# Substitutions in a minibinder against a molybdenum transporter subunit

The target was the molybdenum ABC transporter ATP-binding protein from Pseudomonadota.

Target sequence, possibly a single domain: MSILVEVALARGDFTLDVSIATENRVIALFGPSGAGKTSILDIVAGLSRAARGRVVIDGAVLQDTASGIFVPPHRRGIGYVFQEGRLFPHLSVRRNLLYGAWLRRRQRQLATLDEVTDLLAIGHLVGRDVKRLSGGEKQRVAIGRALLSAPRMLLLDEPLAALDDARKKETLPYIERLRDAFALPMIYVSHNRAEVERIATEIVHVAKGRIVRPPTK

Starting binder: SKEDEKFKKEVFEDIIKKAQKESGTDIPTLEEVKKAAKEAMQEIGTGISEEEEKELEEFFEKWKKKNNQ

A model of the two together, with the target as the first chain:
Amino acid sequence: MSILVEVALARGDFTLDVSIATENRVIALFGPSGAGKTSILDIVAGLSRAARGRVVIDGAVLQDTASGIFVPPHRRGIGYVFQEGRLFPHLSVRRNLLYGAWLRRRQRQLATLDEVTDLLAIGHLVGRDVKRLSGGEKQRVAIGRALLSAPRMLLLDEPLAALDDARKKETLPYIERLRDAFALPMIYVSHNRAEVERIATEIVHVAKGRIVRPPTK
Amino acid sequence: SKEDEKFKKEVFEDIIKKAQKESGTDIPTLEEVKKAAKEAMQEIGTGISEEEEKELEEFFEKWKKKNNQ
């Protein structure tokens, strides 16, 4: 089982109760804003705790409430790419790229800095201030930072949503490149059907904190 | 390595700067610095280990001596 997420959570008026079990390595969570897609990613990353259930990625148990298991975020090996790149403005592009990799310096790298910057076409940016980057360039740097942490899994939360159409078209091929270059479990969150159909092998539809059937034609 | 220590210094300085902004003080408490570190790691989708937190604490004590003149 590549991805197993069977979790429930209640926060205020919002409830989440989802069951995802698949052998597919690359899946998408598709649905409207507020459906709970980010909450699912945060639970997988250990940034939130499920109130009940379990999370198992490639056989590794990350949380199991029945057994009292909770792996803290820094031990999960997850590369998390956010909707807004979340680059540190006082660090250079190079320093942003190496920030996560520095904190995990004892583990073998998935790829070198040069390999990541070549894959993402950002080698010419490494000396720049992050404030001078386009939105698409910021996202490619954020993706590079996630890859340099030597992740076992990638989570991409609306990685193109803040970009205009031109920047989306520019950036989406790089997400396809990383999917093809690395054999990692991957969850891609989006409300854009064309993106999820292009990136993912399986599309999981999410609405109002639940897994729902795809709409009929 | 020397480059690794340079990275660590820059990261820790950025965390202290975050703590200064959040506390509104020139010299934050250790607790405020640890909170800022946890927040910074959460912003990039991870957390901070006990070893990393100890390294930050050691750096902050030296930083504090330099800035408490």

All structures and binding effects here are computed predictions, not measurements.

## Round 1: Phe7Asp

When it came to Phe7Asp, predicted binding stayed about where it was, so the starting binder remained the template, the best design so far. Phe7 had rested against target Arg95, Leu98 and Trp102, whereas aspartate formed a salt bridge with target Arg94. The charge pair may have offset the lost packing.

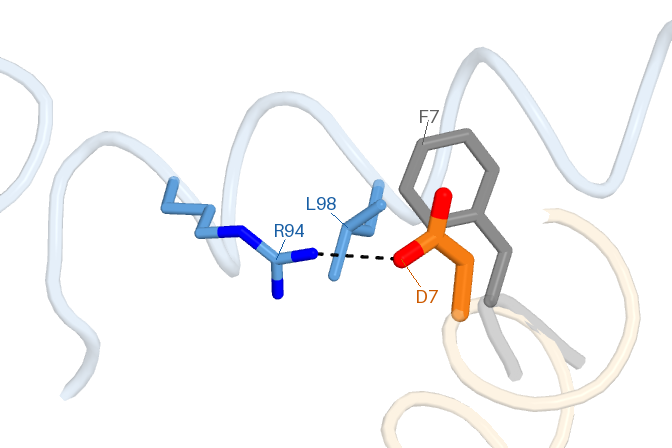
Phe7Asp, with the old side chain (gray) overlaid on the pose of the new one (orange), beside target Arg94 and Leu98 (blue). These views use one predicted model apiece and draw its polar contacts as dashes; the text counts only contacts that most of the models share.

## Round 2: Gln42Glu and Glu52Lys

Predicted affinity after Gln42Glu and Glu52Lys was essentially unchanged, and neither was kept. Binder position 42 left target Leu47, and position 52 moved from target Leu103 to Trp102. As the pose shifted, binder Val11 and Phe12 replaced Asp4 and Phe7 against that tryptophan, apparently an even trade.

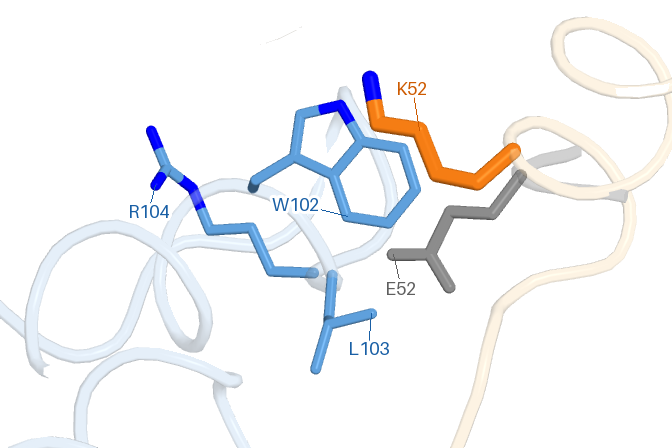
Glu52Lys, with the old binder overlaid on the new pose, near target Trp102, Leu103 and Arg104.

## Round 3: Glu43Phe

The Glu43Phe substitution seemed to help predicted binding and entered the template. In the binder's second helix, Glu43 had only grazed target Phe82 and Arg86. Phenylalanine lay against target Arg86 and Phe88 and made a backbone hydrogen bond to Arg86. A ring probably covered this surface better, though the pose also moved.

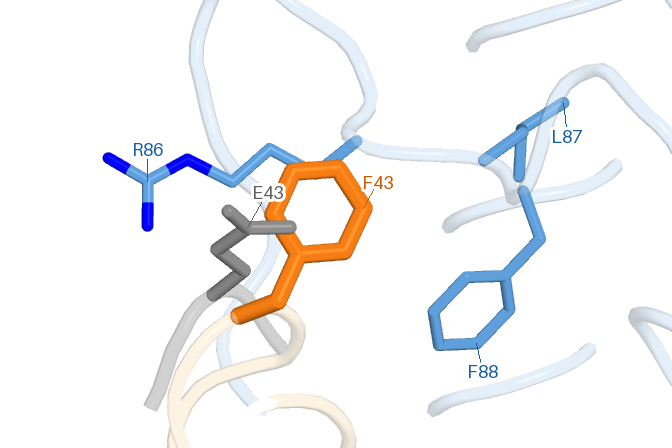
Glu43Phe beside target Arg86, Leu87 and Phe88.

## Round 4: Met41Gln

The complex bearing Met41Gln was predicted to be far looser than the template's, so methionine stayed. Met41 had nestled against target Tyr99, Trp102 and Leu103. The variant could not be placed reliably, leaving no new contacts to explain the drop.

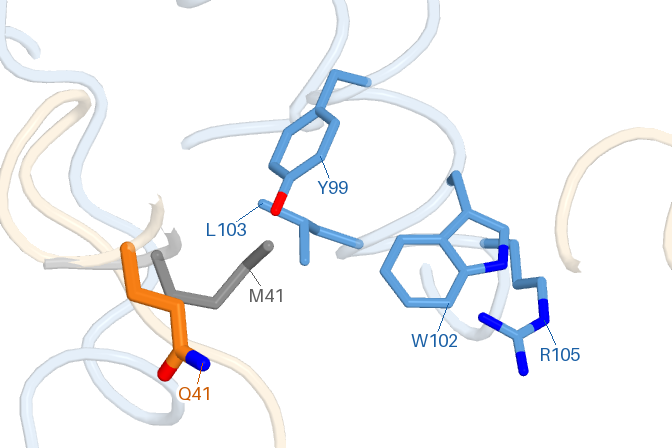
Met41Gln with target Tyr99, Trp102 and Leu103.

## Round 5: Lys8Tyr and Ser49His

As for Lys8Tyr and Ser49His, the modelled binder held on much like the template, and neither was adopted. Tyr8 retained lysine's contact with target Trp102 and added a hydrogen bond to the target's Ala101 backbone, without evident benefit. His49 leaned on target His74, as serine had.

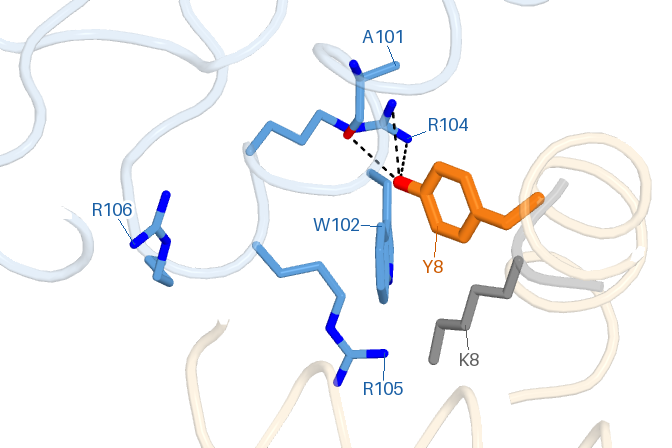
Lys8Tyr near target Ala101, Trp102 and Arg105.

## Round 6: Gly45Leu

Carrying Gly45Leu, the binder was expected to be far weaker, and the template stood. Gly45, in the loop after the second helix, had brushed target Leu47, Tyr80 and Phe82. Leucine gave no dependable pose, perhaps because the loop needed glycine's small size or backbone freedom.

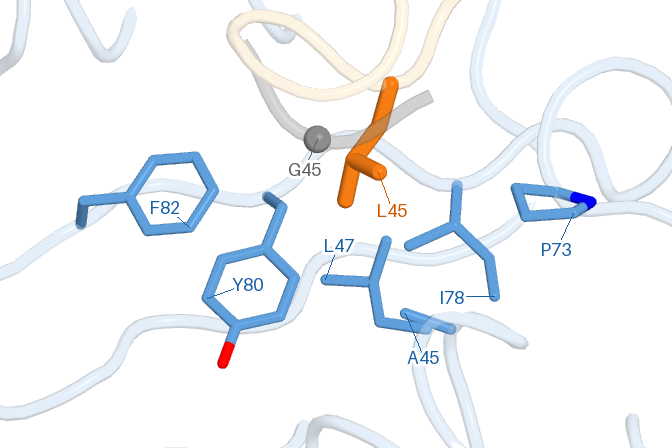
Gly45Leu among target Leu47, Pro73, Tyr80 and Phe82.

## Round 7: Ile44Gly

With Ile44Gly, computed binding got much worse, and isoleucine stayed. Ile44 had pressed against target Phe88, Leu103 and Arg145, while the variant's placement was uncertain. Glycine presumably removed hydrophobic packing and may also have loosened the helix.

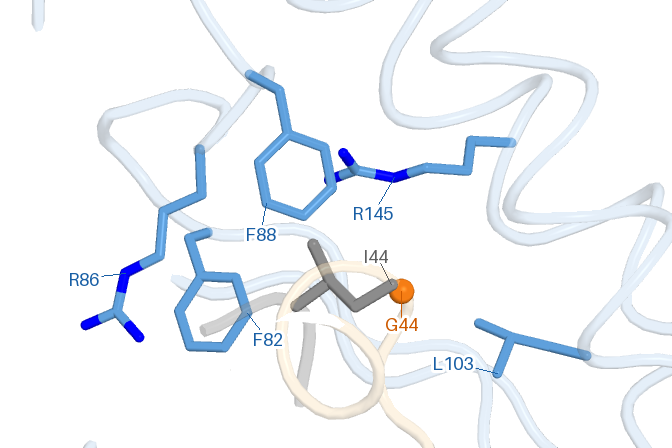
Ile44Gly overlaid on the earlier pose, with target Phe88, Leu103 and Arg145.

## Round 8: Gly47Ser and Glu52Asn

Predicted affinity after Gly47Ser and Glu52Asn improved, and both were carried forward. In the binder's loop, Gly47 had made a backbone hydrogen bond to target Arg105; serine instead touched target Pro73 and hydrogen-bonded to His74. Asn52 stayed against target Trp102 but lacked glutamate's salt bridge to Arg105. Either substitution could have supplied the gain.

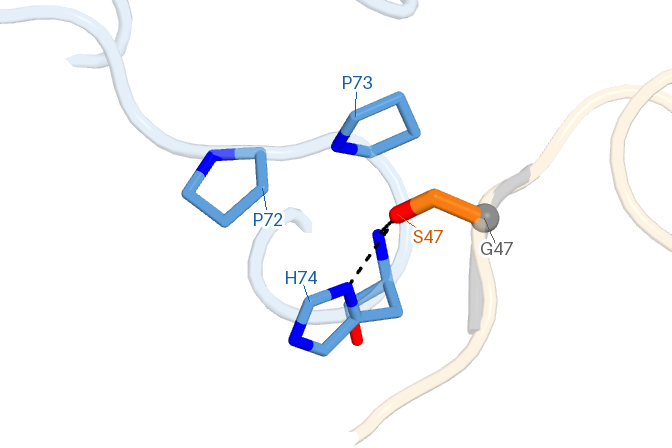
Gly47Ser beside target Pro72, Pro73 and His74.

## Round 9: Phe7Arg, Ala40Asp and Met41Ala

Together, Phe7Arg, Ala40Asp and Met41Ala seemed to help predicted binding greatly, and all joined the template. Arg7 preserved contact with target Leu98, though it put a positive charge near target Arg94. Asp40 reached target Tyr99 as well as Phe88, which alanine had already touched. Ala41 gave up methionine's packing, but its backbone and that of binder Ala37 hydrogen-bonded to target Tyr99. The helix may have seated better around that tyrosine, but no single substitution could be credited.

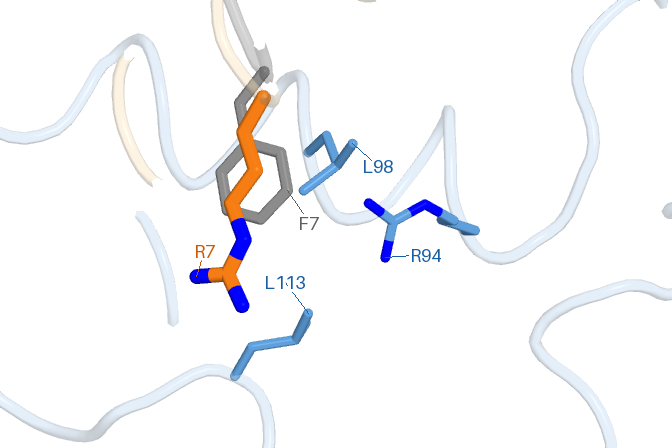
Phe7Arg with target Arg94, Leu98 and Leu113.

## Round 10: Asp14Ser and Thr46Phe

The modelled complex with Asp14Ser and Thr46Phe was much looser, and both were discarded. Ser14 lost aspartate's salt bridge with target Arg95 and most of its contact with Leu91. Phe46 pressed on target Leu103 and Ser149, where threonine had only skimmed the surface. Lost charge, added loop bulk or both could have been responsible.

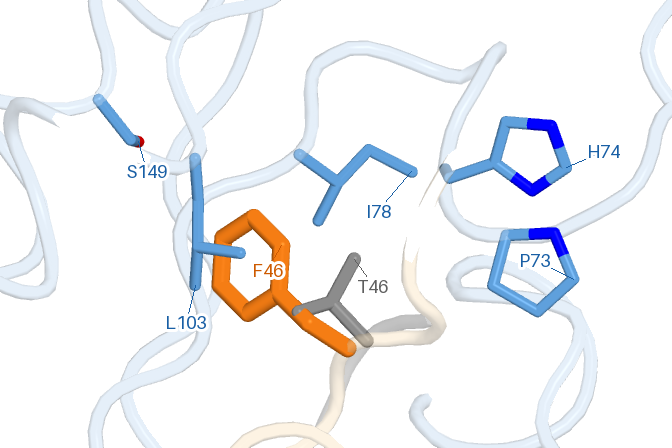
Thr46Phe near target His74, Leu103 and Ser149.

## Round 11: Ile44Leu

As for Ile44Leu, the binder was predicted to hold more loosely, so the template stood. Both isomers touched target Phe88, Tyr99 and Arg145, but binder Glu10 lost its salt bridge to target Arg95, and hydrogen bonding to Tyr99 was rearranged. Isoleucine's shape may have positioned the binder better.

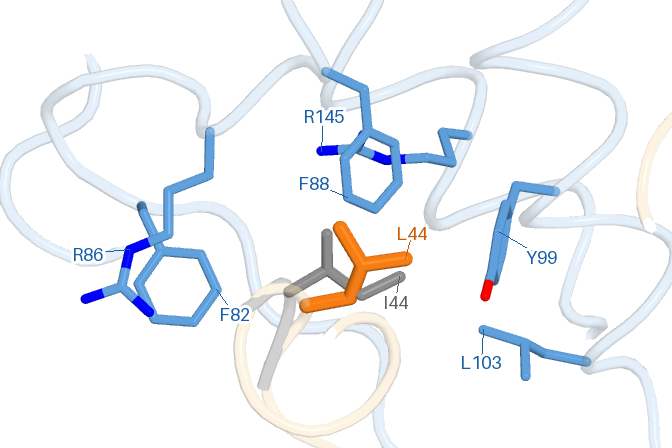
Ile44Leu among target Phe88, Tyr99 and Arg145.

## Round 12: Phe12Glu

Carrying Phe12Glu, the binder was predicted to be stronger and became the template. In the first helix, glutamate kept phenylalanine's contact with target Trp102 and added a hydrogen bond, plausibly accepting it from the indole NH. Binder Glu50 also gained a hydrogen bond to target His74 and a salt bridge to Arg75, which may have contributed.

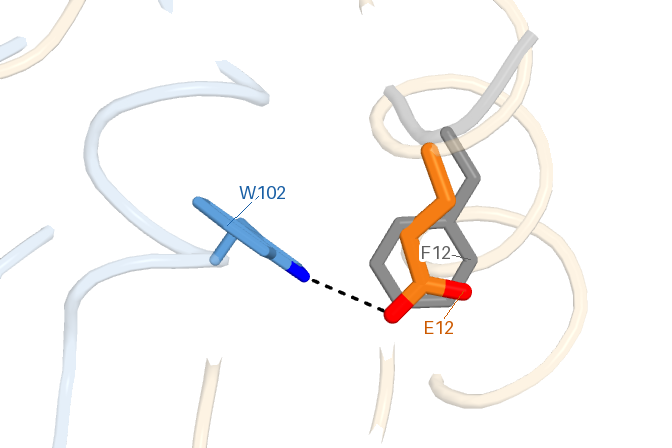
Phe12Glu beside target Trp102.

## Round 13: Thr46Pro

When it came to Thr46Pro, predicted binding fell sharply, and threonine stayed. Thr46 had only light contact with target Leu47, Pro73, His74 and Leu103, yet proline left no trustworthy pose. Its rigid ring and missing amide hydrogen may have distorted the loop.

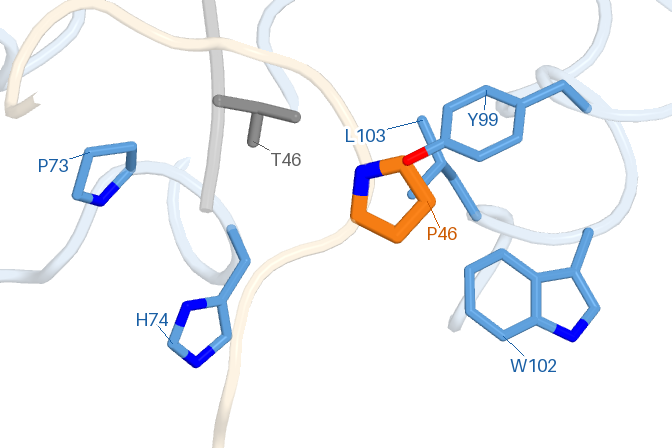
Thr46Pro overlaid on the earlier pose, near target Pro73, His74 and Leu103.

## Round 14: Glu55Asp

Computed affinity after Glu55Asp was about the same, as was left out of the template accordingly. In the third helix, Glu55 had hardly reached target Trp102, whereas aspartate formed salt bridges with target Arg105 and Arg106. Competition from water may have limited their value.

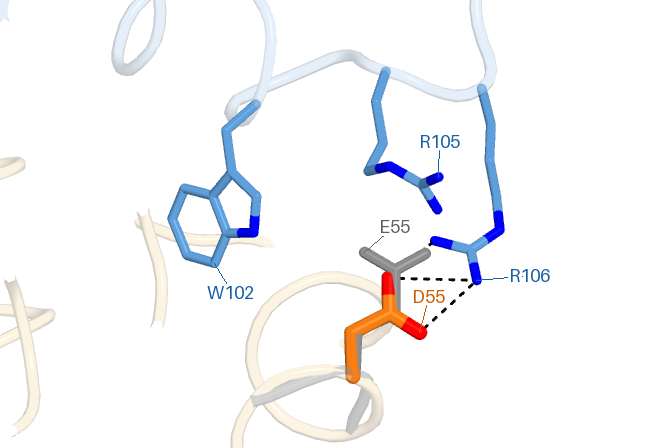
Glu55Asp with target Trp102, Arg105 and Arg106.

## Round 15: Lys8Arg

The Lys8Arg substitution seemed to do little to predicted binding and was not kept. Arginine lay against target Trp102, as lysine had, and added a hydrogen bond to its backbone. Binder Glu10 lost its salt bridge with target Arg95, possibly cancelling any gain.

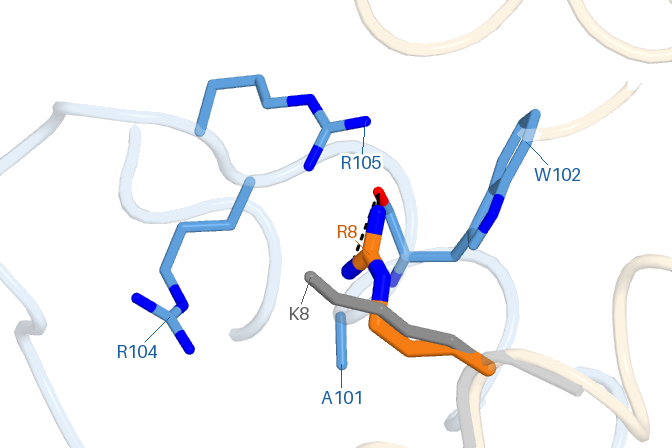
Lys8Arg near target Ala101, Trp102 and Arg105.

## Round 16: Gly45Tyr

The complex bearing Gly45Tyr was expected to be far looser, so glycine remained. Gly45 had just reached target Leu47 and Phe82, and the variant found no convincing placement. As with leucine, crowding or loop strain was a plausible cause.

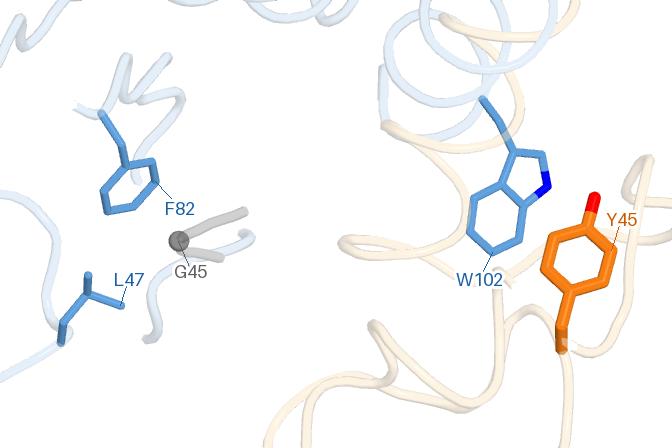
Gly45Tyr overlaid on the earlier pose, with target Leu47, Phe82 and Trp102.

## The final design

The best design, from round 12, combined Phe7Arg, Phe12Glu, Ala40Asp, Met41Ala, Glu43Phe, Gly47Ser and Glu52Asn. It was predicted to bind far better than the start, with a confidently modelled interface.

Final binder: SKEDEKRKKEVEEDIIKKAQKESGTDIPTLEEVKKAAKEDAQFIGTSISEENEKELEEFFEKWKKKNNQ

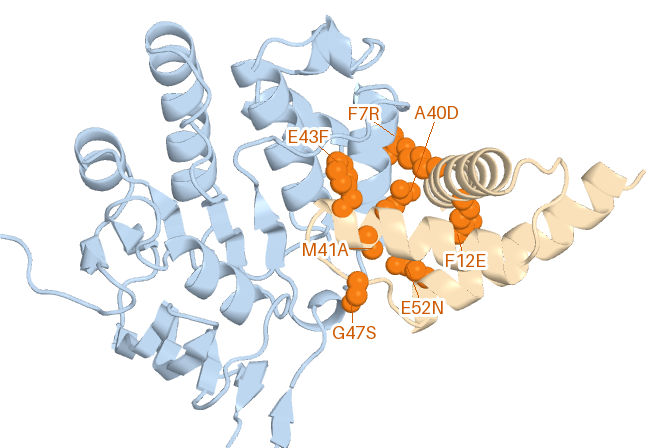
The final complex, with the target pale blue, the binder pale orange and the substituted side chains as orange spheres.

## What this target wants

The predictions favor hydrophobic packing around target Phe88, from an aromatic ring at binder position 43 and isoleucine at 44. Beside target Tyr99 they favor binder Asp40 and a small Ala41, although these were tested only together with Arg7.

Around that patch, they favor well-placed polar groups. Binder Glu12 and Asn52 hydrogen-bonded to target Trp102, and binder Ser47 to target His74. Acidic binder residues met the target's arginines: Glu10 and Asp14 paired with Arg95, and Glu50 and Glu51 with Arg75. Extra polar contacts at binder positions 8 and 55, however, brought no clear gain.

The predictions also favor keeping the binder's Gly45 and Thr46, despite their light contacts. They argue against glutamine at 41, glycine or leucine at 44, bulk at 45, proline at 46, and the combination of Asp14Ser with Thr46Phe.